# Side-chain replacements in a minibinder against a Uma2 family endonuclease

The target is a Uma2 family endonuclease from Gammaproteobacteria, possibly a single domain of the full protein.

Target sequence: MGLALKDTQHHCYGDYPAWPDDMRYELIDGNAYAMSPAPDLTHQDVAGEIYLQARLVLKGKSCRAFIAPVDVRLPKQNEADESIDTVVQPDVLVVCDSSKLDRRGVRGAPDWIVEVLSPSTAGHDQIRKQNLYERHGVKEYWVAG

The binder is a 69-residue miniprotein with three helices and a strand.

Starting sequence: MYLRPFLLMIRLFLRALVSDDPEERRRLLEELFRYHERHFGDPGISVDEVERRLARGEPVYMRFEDEDR

Computed backbone of the complex, before any changes:
Amino acid sequence: MGLALKDTQHHCYGDYPAWPDDMRYELIDGNAYAMSPAPDLTHQDVAGEIYLQARLVLKGKSCRAFIAPVDVRLPKQNEADESIDTVVQPDVLVVCDSSKLDRRGVRGAPDWIVEVLSPSTAGHDQIRKQNLYERHGVKEYWVAG
Amino acid sequence: MYLRPFLLMIRLFLRALVSDDPEERRRLLEELFRYHERHFGDPGISVDEVERRLARGEPVYMRFEDEDR
């Protein structure tokens, strides 16, 4: 989880175009968190290898693997994309329901999410992320770190 | 962090996720749990419960951090 913004406004996916384009953000229940601009090479190596293994196993299957950056919009109901207040960027994910895929990323819960922790983020907010993903129907959440 | 066992576990889980054969799925999950216990400690959930949750589309959480005393 990145550095929280210093405002108290409830933010939605529709707010993204107005935000600085040199940073990526996650939204959790309307609260915006700025992500680090780039993870180190070790993080990239681990995430990349996980993605490679997922792509190899899923070759020829209906499930598809993706690697960050990918916006995953997690609606609570049938609200329009611009009103979604929970948007995450997992390091690696698998989606088996192709109806959740569109040109903006993923809408709805992936079947599998992996996040690769850095030493500075290990242990922080894992319980909050686990609870978030459970509420939204993510089948599997794995943390590497 | 033991990357090679973690990658094997990823392959085992994803093979189980996309398998059409319940017996193969069970075998893959059992092997996954054996590797988890060896390298990462008690997963905190049983193979039966994971299998049940996957069949019902319910969330599963597994811990992959080294256990210290």

The site on the target comprises a helical face running from V46 to L58, neighbouring residues such as W112, and a strand from E140 to A144. The binder's first helix lies against the helical face, and its strand runs beside the target's. All structures and binding outcomes here come from computation, and none has been measured. Each mutant is compared with the parent sequence, the best design up to that point.

## 1. R11I

The R11I mutant is predicted to bind about as tightly as the parent sequence. Binder R11, in the first helix, rests against target Q53 and V57 and forms a hydrogen bond with Q53. Isoleucine keeps the packing without the bond, which suggests that the bond adds little. R11 is retained.

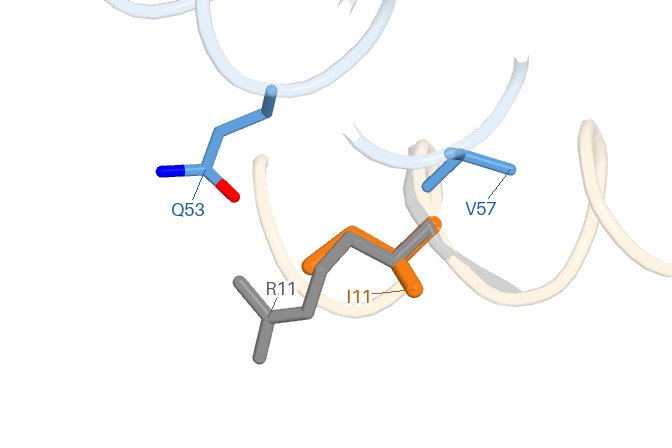
R11I beside target Q53 and V57, with the old side chain in gray, the new one in orange and target residues in blue. Throughout, dashed lines are the polar contacts of just the one model drawn; the text follows the consensus of the predictions, so the two can differ.

## 2. L14Y

With L14Y, the binder underperforms in silico. L14, in the first helix, fits against a nonpolar patch formed by target A54, V57 and W112, whereas the mutant cannot be placed reliably on the target. Tyrosine is probably too bulky or too polar for this patch, and leucine stays.

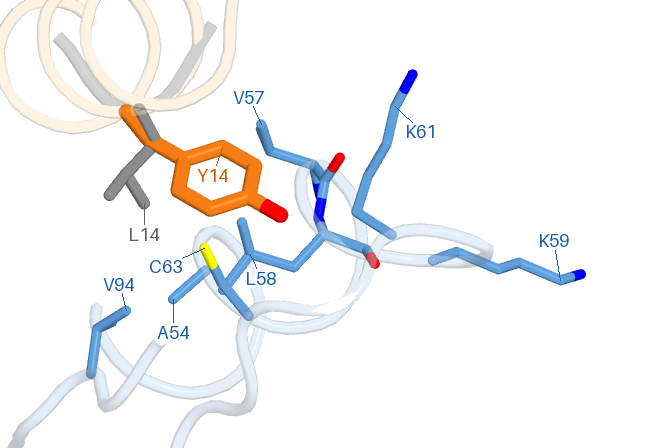
L14Y overlaid on the parent's pose, near target A54, V57, L58, K61 and C63.

## 3. F13I, R15D and F64L

Combining F13I, R15D and F64L gives a mutant predicted to bind more weakly. In the parent, helical F13 contacts target W112, E140 and W142, R15 grazes target V57, and F64 in the binder's strand also meets W142. The mutant's binding mode is uncertain. Removing aromatic rings from around the target's tryptophans is a plausible cause, but the effects cannot be separated, and all three replacements are discarded.

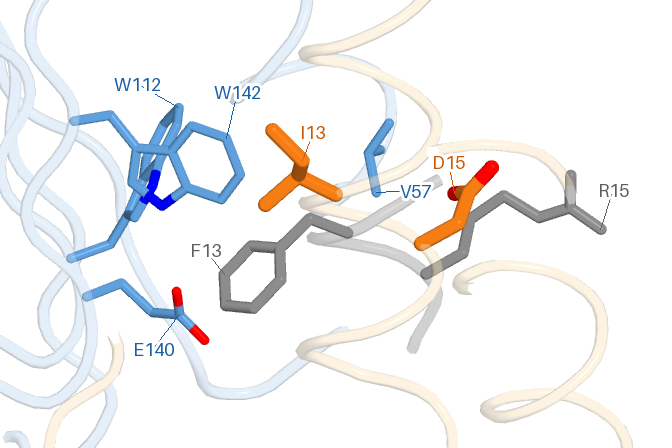
F13I and R15D with target V57, W112, E140 and W142.

## 4. E65T

E65T leaves predicted binding essentially unchanged. Binder E65, in the loop after the strand, has no consistent partner, while threonine touches target V143 and G145. Binder M1 also reaches G145, and binder M62 gains a backbone hydrogen bond to target Y141. These additions bring no clear benefit, so the parent sequence stands.

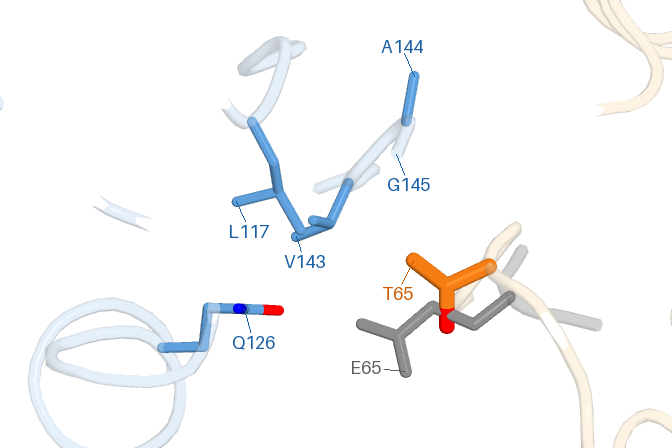
E65T near target V143, A144 and G145.

## 5. F6L, L17F and V60E

The mutant carrying F6L, L17F and V60E performs on a par with the parent in silico. In the first helix, F6 lies against target I50, W142 and A144, but leucine only brushes I50 and A144. Position 17 stays in light contact near target C96, and binder F13 loses target W112.

In the strand, E60 keeps the backbone bond to target K139 but brings a like charge close to target E140. The M62 bond to target Y141 appears again. The neutral result may conceal offsetting effects, and nothing is carried forward.

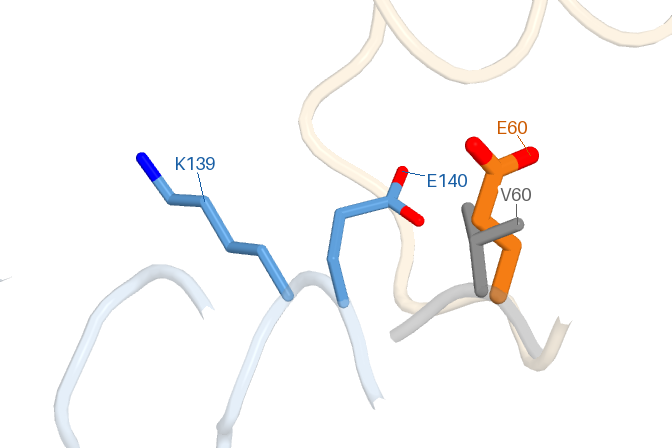
V60E beside target K139 and E140.

## 6. E58M

E58M makes no appreciable difference to predicted binding. This binder loop position only skims target K139, with either side chain. Binder Y61 gains contact with target V143, and binder M62 forms backbone bonds to target Y141 and V143, but the fuller strand pairing yields no net advantage. E58 remains.

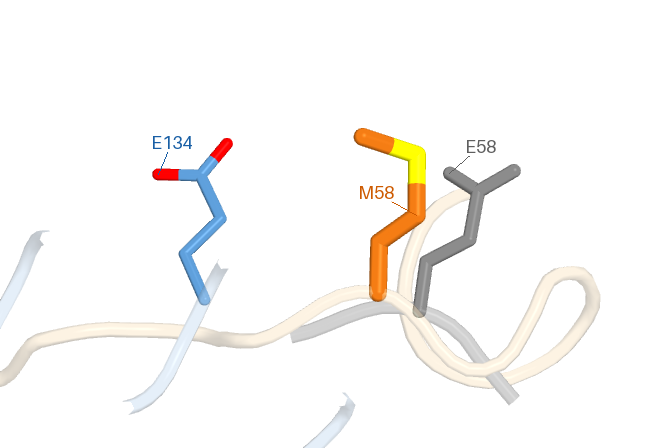
E58M with target E134.

## 7. I10V

The I10V mutant is predicted to bind more tightly. Valine keeps the contacts that isoleucine makes from the first helix to target I50, W112 and W142. Elsewhere, binder L32 reaches W142, binder Y61 meets target V143, and binder M62 bonds to the backbone of target Y141.

The last two changes also occur in a neutral mutant, so they are unlikely to explain the gain alone. Shortening the side chain by one carbon may let the binder settle more closely around W142. This mutant becomes the parent sequence.

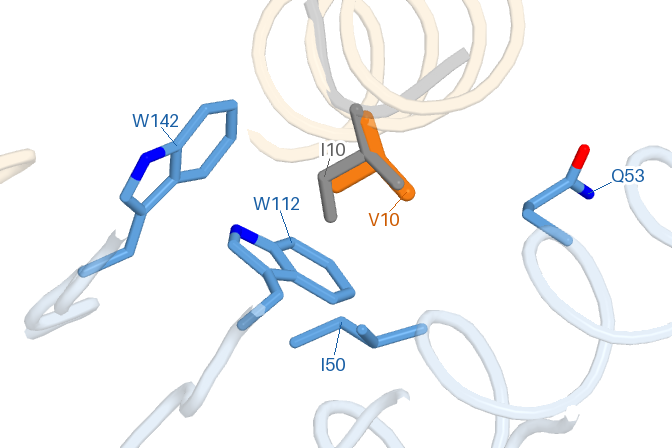
I10V among target I50, Q53, W112 and W142.

## 8. L54R

L54R outperforms the parent in silico. Binder L54, in the third helix, presents a nonpolar side chain to the acidic target residue E140. Arginine forms a salt bridge there, and this charge match probably accounts for the gain. Binder Y61 also trades its contact with target V143 for packing against target E134 and a hydrogen bond to that residue's backbone. L54R is carried forward.

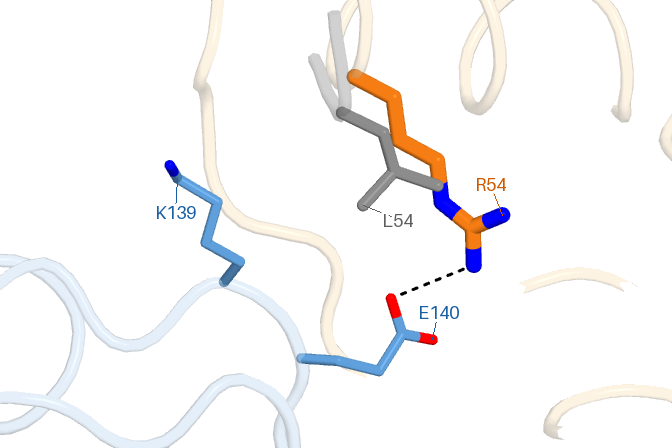
L54R beside target K139 and E140.

## 9. H39Y and Y61H

Together, H39Y and Y61H are predicted to tighten binding. Position 39, in the second helix, has no regular contact with the target before or after. In the strand, binder Y61 rests against target Q130, E134 and Y141 and hydrogen-bonds to the backbones of Q130 and E134. Histidine keeps only the packing with Q130 and Y141, while binder R63 gains contact with target V143.

The contacts do not readily explain the improvement, and neither replacement can be credited separately. Both enter the parent sequence.

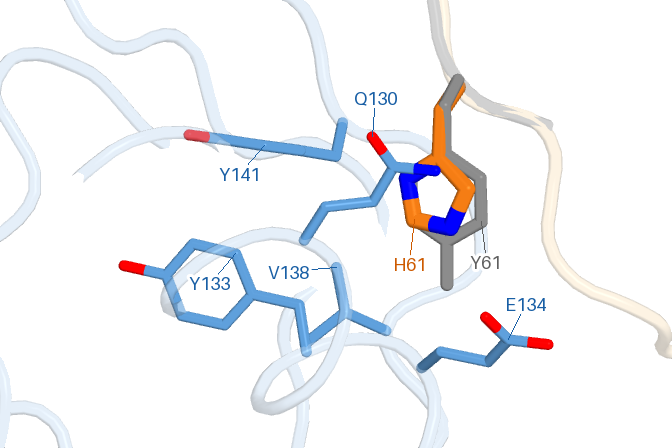
Y61H with target Q130, Y133, E134, V138 and Y141.

## 10. V18I

Predicted binding holds steady with V18I. Binder V18, in the first helix, touches target K61 and C63, and isoleucine extends this to target L58. The site appears to have room for the extra carbon without rewarding it, so valine is kept.

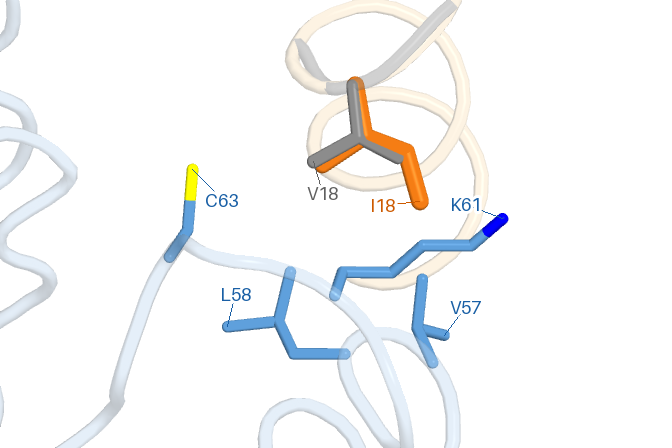
V18I near target V57, L58, K61 and C63.

## 11. V60R

The V60R mutant matches the parent in silico. Arginine preserves this strand position's backbone bonds to target K139 and Y141 and adds a salt bridge with target E140. However, binder R54 loses its own bridge to E140, so one charge pair seems simply to replace another. V60 is retained.

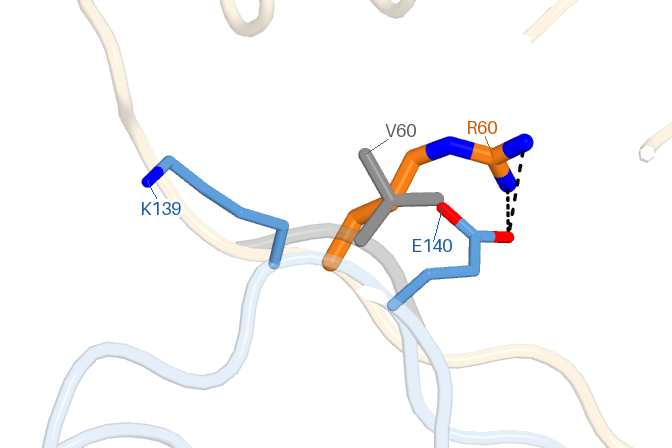
V60R beside target K139 and E140.

## 12. M9I, V18I and M62Y

The combination of M9I, V18I and M62Y is predicted to bind more weakly. In the first helix, I9 contacts target W142 more fully than methionine does, while I18 keeps target K61 but loses C63. In the strand, Y62 preserves the backbone bonds to target Y141 and V143 and the contact with W142.

Binder L32, however, no longer reaches W142. Crowding around this tryptophan is one possible explanation, although no single replacement is isolated. The parent sequence is unchanged.

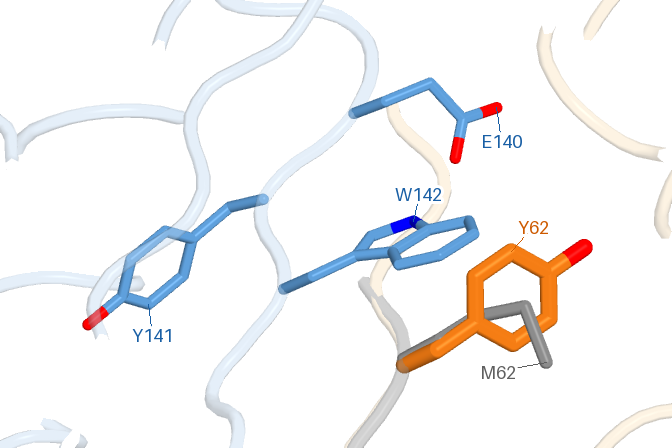
M62Y with target E140, Y141 and W142.

## 13. M1H and R63L

M1H with R63L underperforms in silico. The binder's N-terminal methionine lies against target A144 and G145, where histidine makes no lasting contact. In the strand, L63 still meets target V143 but cannot form the arginine's hydrogen bond to target Q130. The two losses coincide, so the cause remains unresolved, and neither replacement is kept.

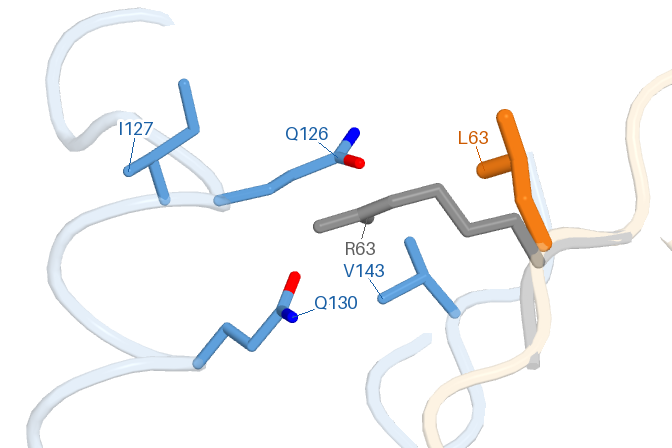
R63L near target Q126, I127, Q130 and V143.

## 14. E23A, L32F and R63T

The mutant with E23A, L32F and R63T is predicted to bind more tightly. In the second helix, position 23 stays clear of the target, and F32 takes over the leucine's contact with target W142. In the strand, T63 gives up the bond to target Q130 and only grazes V143, while binder H61 gains a hydrogen bond to the backbone of target Y141.

An aromatic ring may suit W142 better than leucine does, but that effect is not tested alone. The bond from binder R63 to Q130 appears dispensable in this setting. All three replacements are adopted.

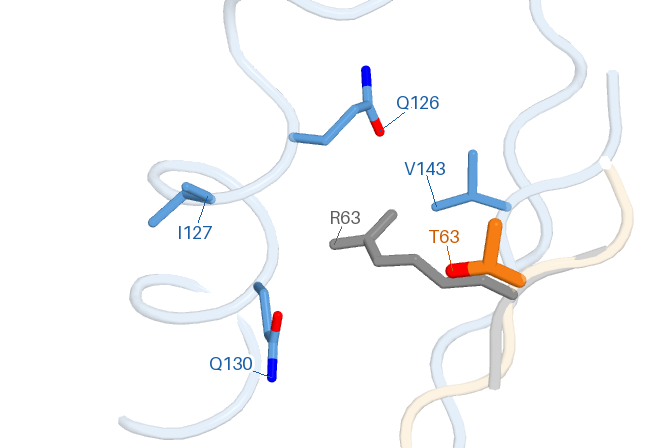
R63T near target Q126, I127, Q130 and V143.

## 15. E67K

In silico, E67K outperforms the parent sequence. Neither side chain at this position in the binder's C-terminal tail engages the target consistently, and binder E65 loosens its contact with target G145. The contacts therefore offer no explanation. Reversing a charge in this acidic tail might improve longer-range electrostatics, although that is conjecture. K67 is carried forward.

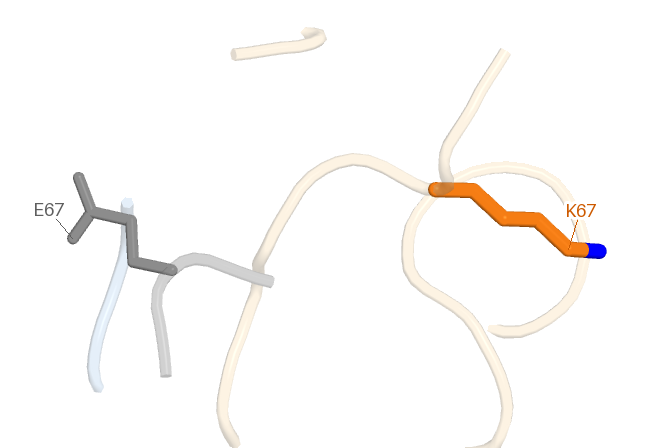
E67K with the parent overlaid on the mutant's pose and no target residue near enough to be drawn.

## 16. L7M, R11K and E65R

L7M, R11K and E65R together leave predicted binding about the same. In the first helix, M7 keeps target E49 and I50 while exchanging Q53 for V46. K11 still touches Q53 but loses both the hydrogen bond to it and the contact with target V57, and binder V10 loses I50. In the tail, R65 lightly brushes target L117, Q126 and G145. As with R11I, the bond to Q53 seems expendable. The parent sequence stands.

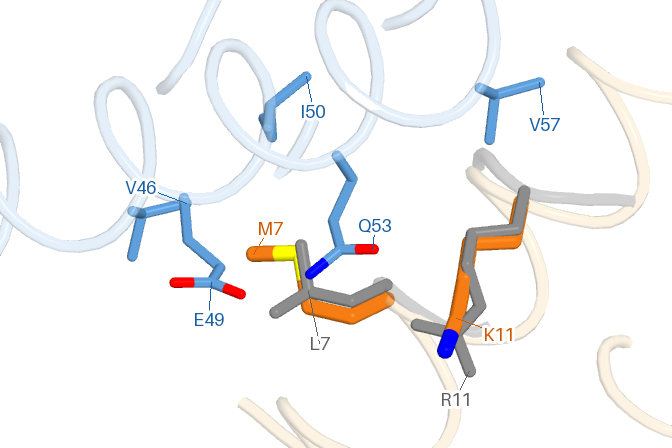
L7M and R11K along target V46, E49, I50, Q53 and V57.

## 17. F64E

The F64E mutant is predicted to bind far more weakly. Binder F64, in the strand, lies against target W142 and forms backbone hydrogen bonds with target V143 and G145. Glutamate retains only a glancing contact with V143, and binder M62 also loses its backbone bonds to target Y141 and V143.

The phenyl ring probably anchors the strand against the tryptophan, a role that a charged side chain cannot fill. The weaker prediction for the earlier mutant containing F64L is consistent with this reading. F64 is retained.

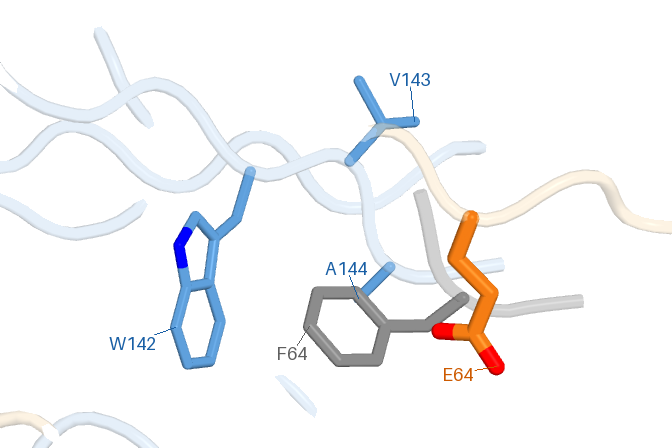
F64E beside target W142, V143 and A144.

## 18. M9I, V18I and I45M

With M9I, V18I and I45M, the binder is level with the parent in silico. I9 again contacts target W142 more fully, I18 again keeps target K61 without C63, and binder loop position 45 stays away from the target. Tolerance of M9I and V18I here points to M62Y as the liability in mutant 12, although the parent and the accompanying replacement differ. None of the three is adopted.

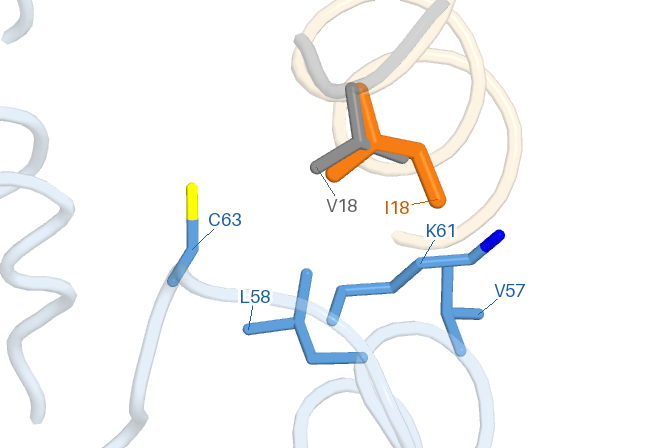
V18I with target V57, L58, K61 and C63.

## Final design and requirements of the site

The best design is mutant 15, which carries I10V, E23A, L32F, H39Y, L54R, Y61H, R63T and E67K. It is predicted to bind far more tightly than the starting design, and its interface is modelled with confidence.

Final sequence: MYLRPFLLMVRLFLRALVSDDPAERRRLLEEFFRYHERYFGDPGISVDEVERRRARGEPVHMTFEDKDR

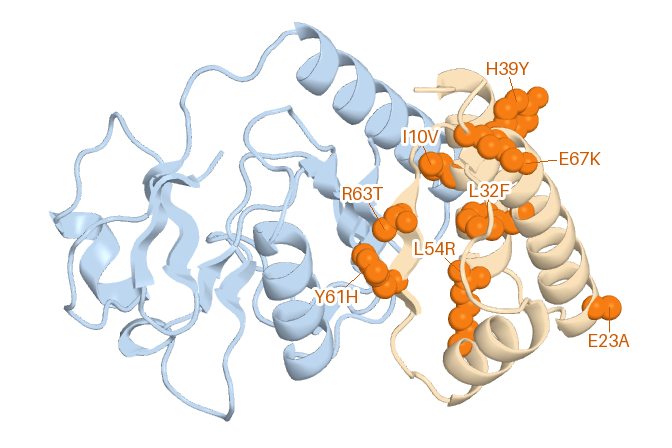
The final complex, with the target in pale blue, the binder in pale orange and side chains that differ from the start as orange spheres.

The predictions favor a nonpolar helix face against target I50, A54, V57 and W112, supplied by binder F6, L7, V10, F13 and L14. Size matters on this face, where valine is preferred to isoleucine at position 10 and leucine to tyrosine at position 14. Binder positions 7, 11 and 18 tolerate the alternatives tried.

The models also favor a binder strand that pairs with the target's backbone from K139 to G145 through V60, M62 and F64, with H61 against target Q130 and Y141. Target W142 is surrounded by binder F6, F13, F32, M62 and F64, and the strongest evidence for a required nonpolar side chain is at position 64. Target E140 is well served by arginine at binder position 54, with no predicted gain from another at position 60. Lysine is favored over glutamate at binder position 67 for reasons that remain unclear.

The predictions argue most clearly against glutamate at binder position 64 and tyrosine at position 14, and more tentatively against tyrosine at position 62. Extra contacts at the rim of the site do not by themselves improve predicted binding.